# Reading the interface of a minibinder and a DUF433 protein

An arginine on a target loop, ringed by acidic binder side chains, marks this site. The target is a DUF433 domain-containing protein from Cyanophyceae, and its partner is an 81-residue minibinder with four helices. Every structure and binding verdict here comes from computation, not experiment.

Target sequence: MKLEDYFTFLSADDIRIRGTRVGIETILYEYIYNHQSPEAIANIYTNLSLEQIYATILYFLHNQQSVTQYMIDWLNYCQESEKQQIENPPNYVIRLRQIKAEREMITR

Starting binder sequence: SEEELDKILEILLDYFEEQKEKVKKEEGLEGEVLRISTAAAVKVALDEEAEETGDPAIKAFYEEHFDNPHGGNAGVLSDLQ

Co-folded model of the target and the binder:
Amino acid sequence: MKLEDYFTFLSADDIRIRGTRVGIETILYEYIYNHQSPEAIANIYTNLSLEQIYATILYFLHNQQSVTQYMIDWLNYCQESEKQQIENPPNYVIRLRQIKAEREMITR
Amino acid sequence: SEEELDKILEILLDYFEEQKEKVKKEEGLEGEVLRISTAAAVKVALDEEAEETGDPAIKAFYEEHFDNPHGGNAGVLSDLQ
């Protein structure tokens, strides 16, 4: 079994854990930037096995240059997405904010 | 429909609060870092809800807004901190 068999490579910017729609960025954000153990990650993402998590970490360690660029691109997307939603929120975001505000009024 | 969207958004907010507390408890994260981690956990939870229930409205909402090459609307969910 090759390491790459743990993943579905949809594109250079979209690598997912095989059998799921979970991108490697979900695991690697916690491991690389938040310094979380594989066990802590498994406690957050309970439908993922420790084997899948370790395979993702090994893939990063074996392909550090390309995976680091993948993570940088993903982080840039997150920043741009937040900026776009502040400047030009979609209708569902506007409605979501209203519902949240209504809940906080009731609770307070 | 507007009523269906509101129901999905209520579910989304419930997941947001649940996952925020789970990530905070398990990882000890706070502030902006908690925001990004919580958004990712909510995306995965919504994906699981769509699969478990088979609800076509939840599935369509996930596929429109969250099922994309860069992890969906992490920025949107981050804004709900």

Edits always name binder residues. Each trial modifies the current lead, initially the starting binder, and its edits carry forward only if the variant ranks higher.

## Helices 1 to 3 and the binder's tail

Q: True or false: F61→V strengthens predicted binding to the target.

A: False; predicted binding gets far weaker. In helix 3, binder F61 rests against target Y92. The valine variant cannot be placed reliably on the target, so its contacts are unknown. A small, branched side chain plausibly cannot fill the space of the aromatic ring.

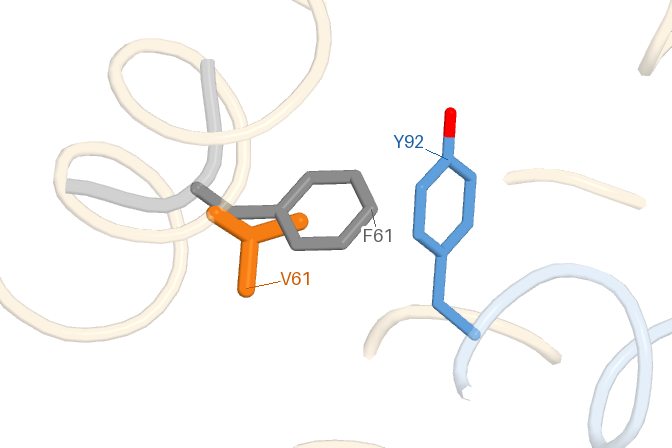
F61→V beside target Y92, with the old side chain gray, the new one orange and target residues blue. These views use one predicted model apiece and draw its polar contacts as dashes; the text goes by what most predictions agree on, which may be fewer bonds.

Q: Does E27→L weaken or strengthen the binder's modelled grip?

A: It strengthens the modelled grip, and this variant becomes the current lead. At the end of helix 1, the glutamate touches target Q36 and I44 but sits near the like charge of target E30. Leucine lies against target E30, Q36, A40 and I44, with a backbone hydrogen bond to Q36. Relief of repulsion and fuller packing probably both help.

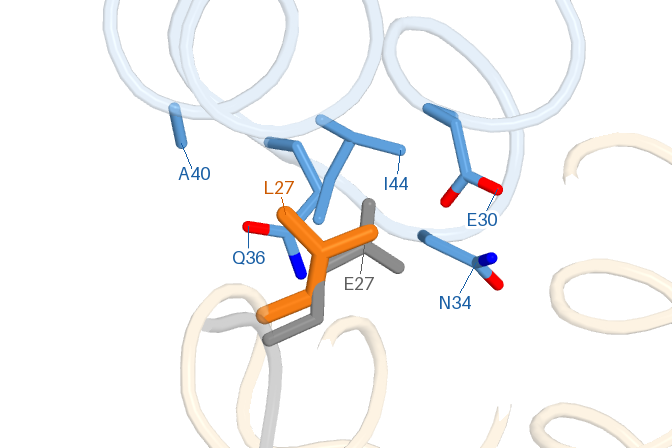
E27→L among target E30, N34, Q36, A40 and I44.

Q: How should H70→R rank against the current lead?

A: Level with it in predicted binding. This loop position keeps its contact with target Y77, and arginine adds a salt bridge to target D13. Binder N68 meanwhile loses a backbone hydrogen bond to target R16, which may cancel the gain.

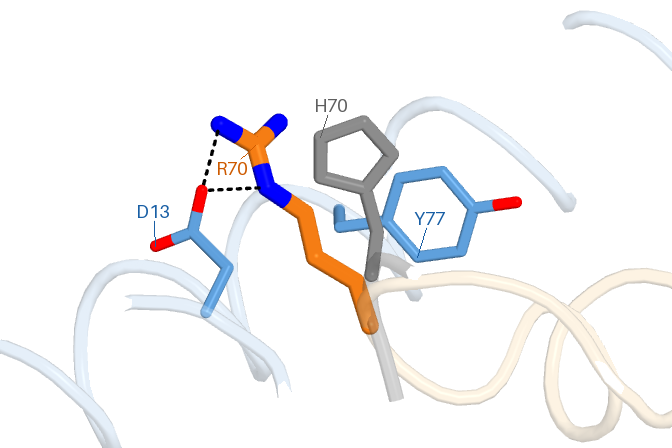
H70→R with target D13 and Y77.

Q: Does F61→I + D79→R undermine what the current lead does well?

A: Yes, predicted binding falls sharply. Isoleucine loses the ring's contact with target Y92. In helix 4, binder D79 has a salt bridge to target R97 and a hydrogen bond to target Q85, whereas arginine only grazes Q85. Either edit could be responsible, though the result echoes F61→V.

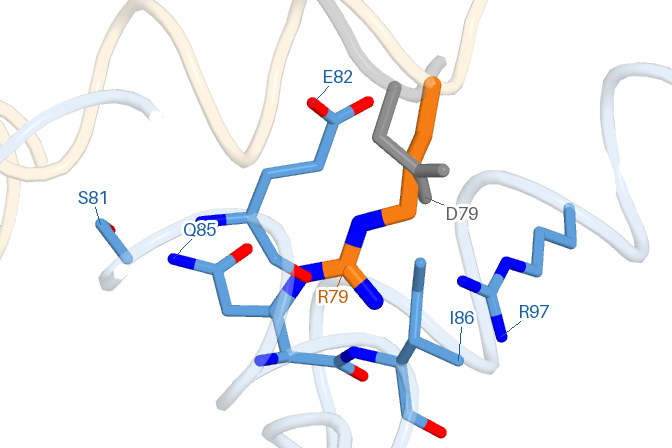
D79→R near target S81, E82, Q85, I86 and R97.

Q: True or false: A40→V + E63→I improves predicted binding.

A: False; it is essentially unchanged in the model. In helix 2, valine settles against target T26 and W74, where alanine makes little contact. In helix 3, isoleucine gives up the glutamate's salt bridge to target R21, and binder D67 loses its own bridge to that arginine. Added packing may offset lost charge pairing.

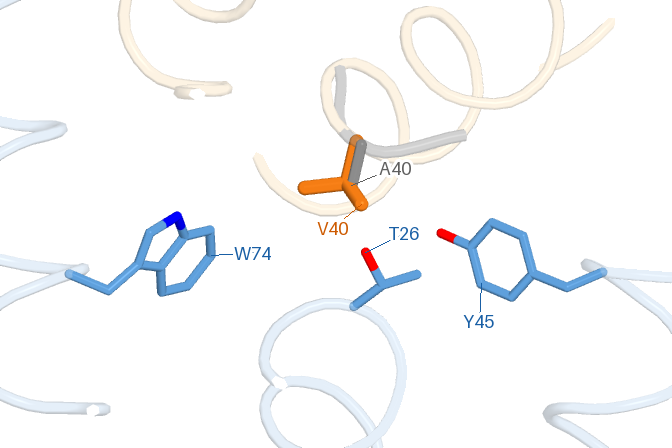
A40→V with target T26, Y45 and W74.

Q: Would V76→N loosen or tighten the expected hold on the target?

A: Neither; the expected hold is about the same. Asparagine gives up the valine's packing against target S81 and Q85 but keeps the backbone hydrogen bond to Q85. Binder H70 also gains contact with target W74. The valine side chain in helix 4 appears dispensable.

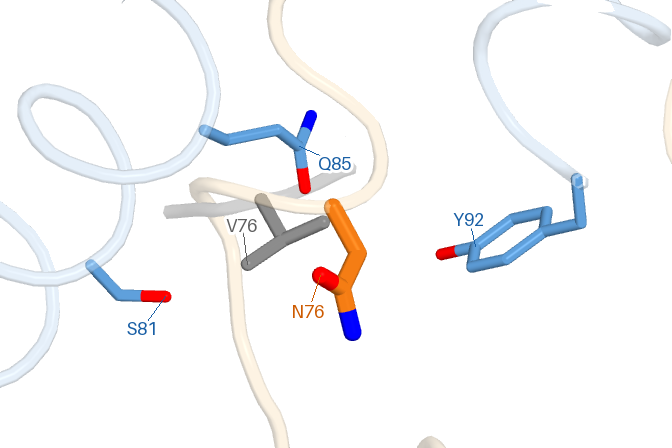
V76→N near target S81, Q85 and Y92.

## Helix 2 and its neighbors

Q: Where does L13→F + R35→L + P69→N rank against the current lead?

A: Below it in predicted binding. In helix 1, phenylalanine meets the same target residues as leucine: L96, I99, K100 and R103. The loop asparagine gains contact with target Y77, while the helix 2 edit removes binder R35's salt bridge to target E82. That loss is a plausible cause, but no edit here is tested alone.

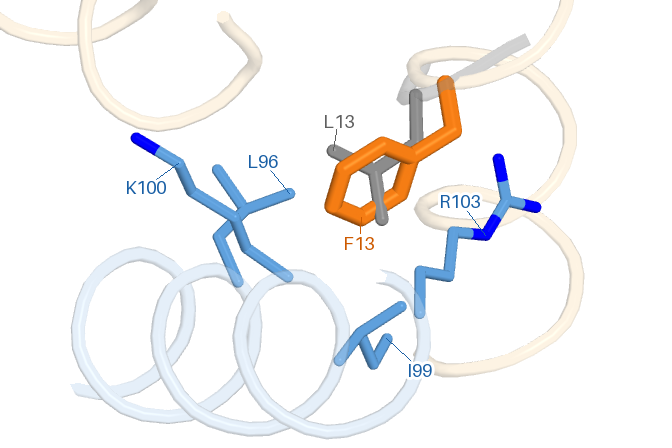
L13→F against target L96, I99, K100 and R103.

Q: Does D47→E undercut the current lead?

A: Yes, it weakens predicted binding. From helix 2, aspartate both touches target R21 and forms a salt bridge with it. Glutamate still touches the arginine but loses the bridge. Since the charge is unchanged, the extra methylene probably carries the carboxylate out of position.

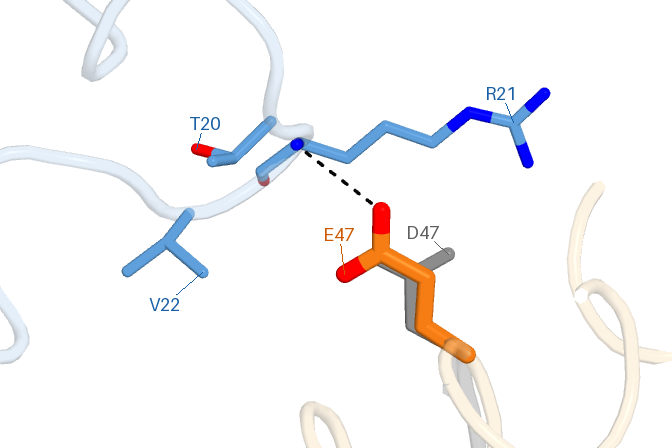
D47→E beside target T20, R21 and V22.

Q: True or false: S37→M + H70→Y + N73→L strengthens computed binding.

A: False; computed binding is much weaker. Binder S37 hydrogen bonds to target E30 and N34, and methionine trades those bonds for packing against target Y29 and E30. Binder L27 and A41 also lose backbone hydrogen bonds to the target. Tyrosine lies against target W74, Y77 and C78, while the new leucine finds no stable partner. Crowding around binder position 37 is one possible explanation.

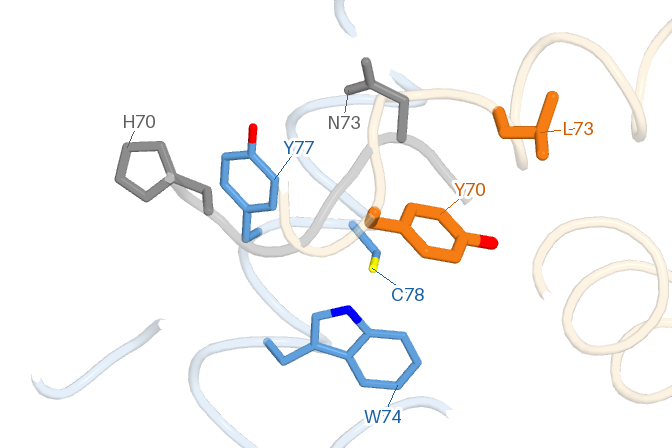
H70→Y + N73→L near target W74, Y77 and C78, with the old binder overlaid on the new pose.

Q: Does A41→F weaken or strengthen the predicted grip?

A: It greatly weakens the predicted grip. Alanine in helix 2 sits against target Y45 and makes a backbone hydrogen bond to it. Phenylalanine touches target I44 and Y45, but that bond disappears, as does binder L9's contact with target Y92. The ring probably acts as a wedge where a small residue allows close approach.

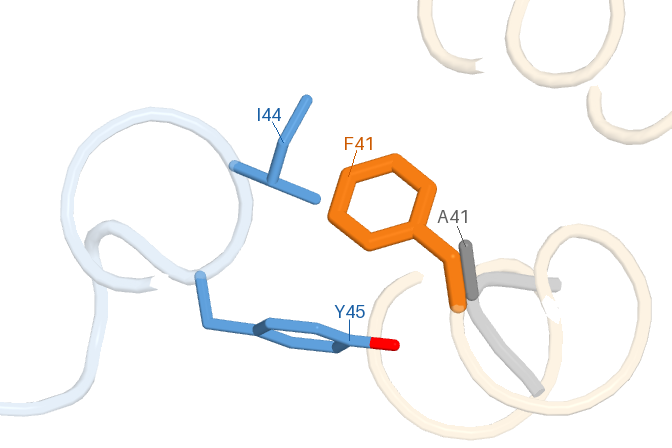
A41→F with target I44 and Y45.

## Helix 1 and the flanking contacts

Q: How should L12→F be ranked against the current lead?

A: Far below it in predicted binding. Both side chains reach from helix 1 to target L96, so the local contact does not explain the drop. Binder N68 and V76 lose backbone hydrogen bonds to target R16 and Q85, respectively, suggesting that the added bulk shifts other parts of the binder.

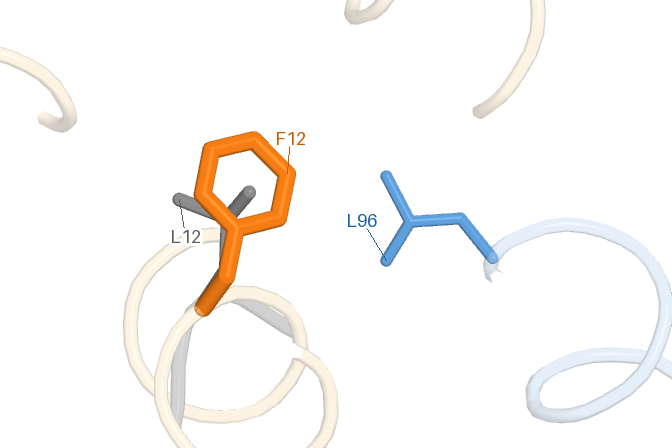
L12→F beside target L96.

Q: Does L27→K + Q81→I undermine the current lead?

A: Yes, severely, according to the prediction. Lysine forms a salt bridge with target E30 but lacks leucine's contact with target A40 and backbone hydrogen bond to target Q36. Binder K22 also lets go of target N43 and I44. At the binder's last position, a faint contact with target K100 vanishes. The new charge pair apparently cannot repay these losses.

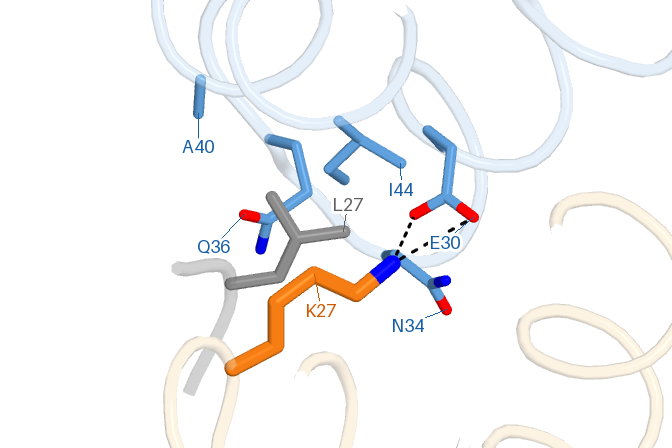
L27→K among target E30, N34, Q36, A40 and I44.

Q: True or false: E63→D strengthens modelled binding.

A: False; modelled binding is essentially unchanged. The shorter acid keeps the salt bridge from helix 3 to target R21. Side-chain length seems to matter less here than at binder position 47, although both face the same arginine.

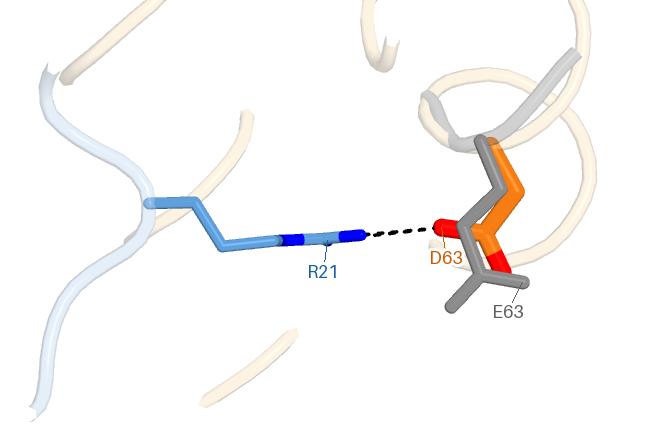
E63→D with target R21.

Q: Would V33→N + D79→I loosen or tighten the predicted hold?

A: It tightens the predicted hold, and both edits join the current lead. In helix 2, asparagine hydrogen bonds to target Y29 and N34, which valine only brushes. In helix 4, isoleucine gives up the aspartate's salt bridge to target R97, escapes the like charge of target E82 and settles against target L96 and K100. Each new side chain seems suited to its surroundings, but their contributions cannot be separated.

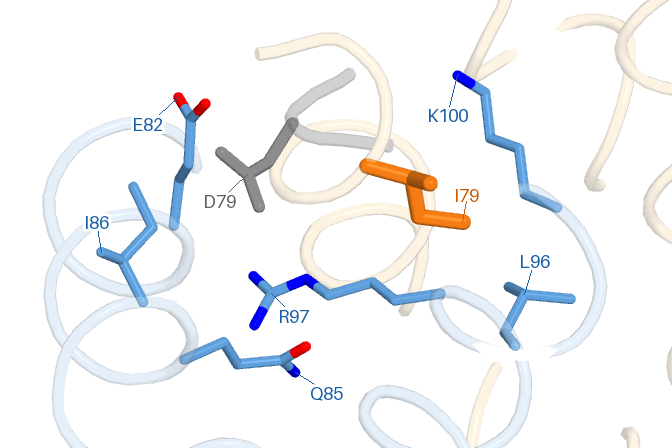
D79→I with target E82, Q85, I86, L96, R97 and K100.

Q: Where does D6→W + L9→F + G71→I stand relative to the current lead?

A: Far below it in expected binding. Early in helix 1, tryptophan exchanges a salt bridge to target R95 for contact with target I99. Phenylalanine keeps leucine's target partners, Y92, R95, L96 and I99, and the loop isoleucine, like glycine, hardly meets the target. Lost charge pairing, extra bulk or a less flexible loop could each contribute.

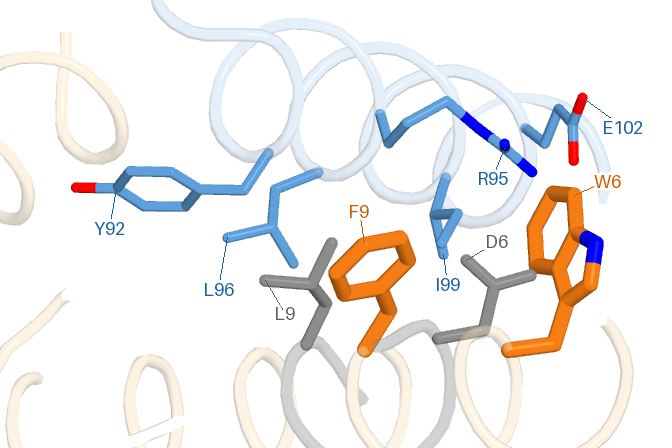
L9→F + D6→W near target Y92, R95, L96, I99 and E102.

## The binder's loops and adjoining helices

Q: Does F16→I + E30→T + H70→R undermine what the current lead does well?

A: No, it builds on it: predicted binding improves, and all three edits carry forward. Arginine keeps the histidine's backbone hydrogen bond to target W74 and adds a salt bridge to target D13. Binder position 16 in helix 1 only skims the target before and after, and loop position 30 has no lasting contact. Binder I79 gains packing against target R97. H70→R alone is neutral in an earlier lead, so its bridge cannot simply take the credit.

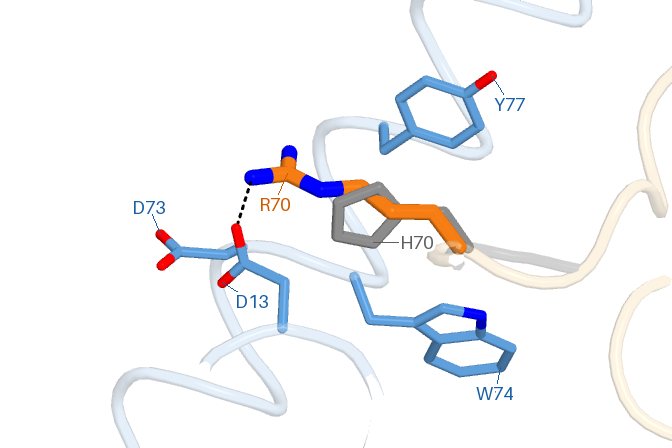
H70→R with target D13, D73, W74 and Y77.

Q: True or false: E26→S + R70→F improves computed binding.

A: False; computed binding stays about level. In helix 1, serine largely withdraws from target I44. Phenylalanine loses the salt bridge to target D13 but still lies against target D13 and Y77, and its backbone hydrogen bond goes to target S81 instead of W74. This loop position appears to accept either kind of side chain.

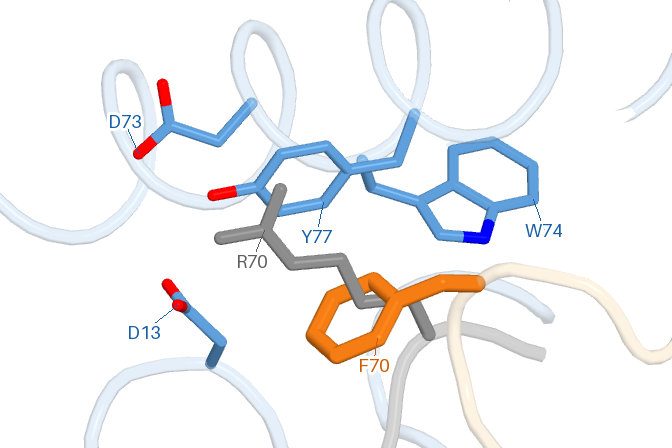
R70→F with target D13, D73, W74 and Y77.

Q: Does E10→I weaken or strengthen the modelled grip?

A: It weakens the modelled grip. Binder E10 in helix 1 holds target R103 through a salt bridge and a backbone hydrogen bond. Isoleucine makes neither and only grazes target I99 and R103, so it likely offers too little packing to replace the acid.

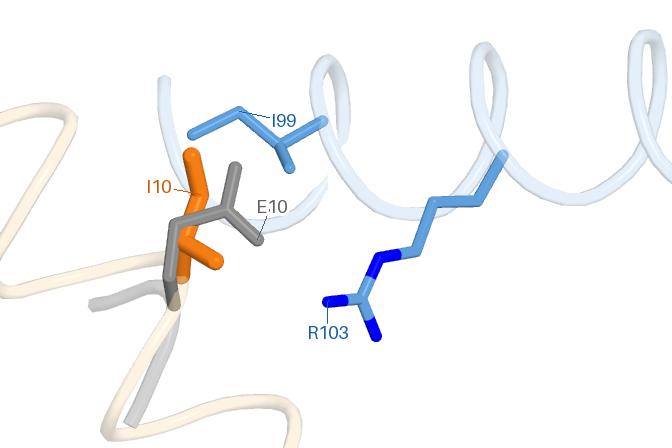
E10→I near target I99 and R103.

Q: How should E26→L + S37→D + G71→E rank against the current lead?

A: Far below it in predicted binding. Leucine adds contact with target N43, and the loop glutamate scarcely reaches the target. Aspartate keeps serine's hydrogen bond to target N34, but replaces the bond to target E30 with a close pair of negative charges. Binder L27 also loses contact with that glutamate. Repulsion is a reasonable explanation, though the other edits may share the cost.

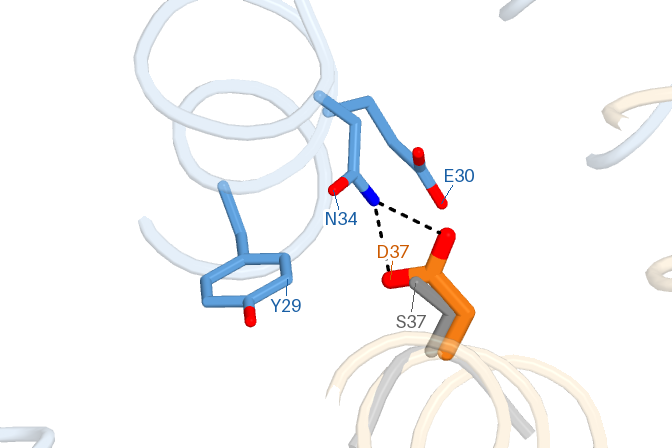
S37→D beside target Y29, E30 and N34.

## The whole interface

The best design of the series carries F16→I + E27→L + E30→T + V33→N + H70→R + D79→I. It ranks far above the start in predicted binding, and its interface is modelled with confidence.

Final binder sequence: SEEELDKILEILLDYIEEQKEKVKKELGLTGENLRISTAAAVKVALDEEAEETGDPAIKAFYEEHFDNPRGGNAGVLSILQ

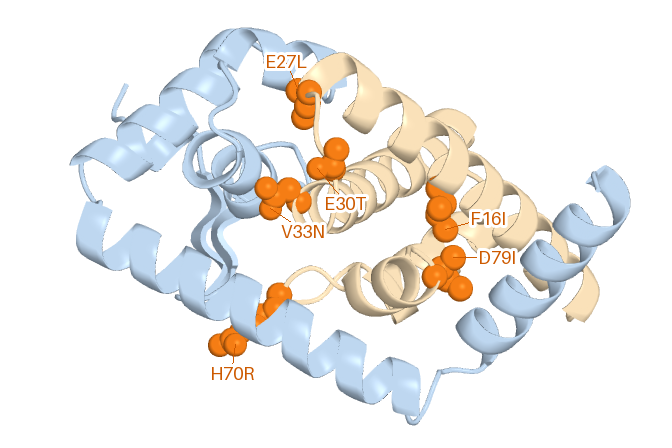
The final complex, with the target pale blue, the binder pale orange and side chains that differ from the start as orange spheres.

Along the target helix from Y92 to R103, the predictions favor nonpolar side chains of the right size: binder leucines at 9, 12 and 13, an aromatic ring at 61 and, as part of a paired edit, isoleucine at 79. Binder acids at 6, 10 and 14 meet target R95 and R103. Single edits support L12, F61 and E10 most directly.

Around target Y29 to Y45, they favor binder leucine at 27, a small residue at 41 and neutral hydrogen-bonding side chains at 33 and 37, although the last two are tested only in combination. At target R21, they favor aspartate at binder position 47. Binder positions 63, 70 and 76 appear more forgiving.

The predictions argue against trading the ring at binder position 61 for a branched side chain, adding rings at 12 or 41, lengthening the acid at 47 or removing the acid at 10. They also favor uncharged side chains beside target E30, where even a variant with a new salt bridge ranks far below its leucine counterpart.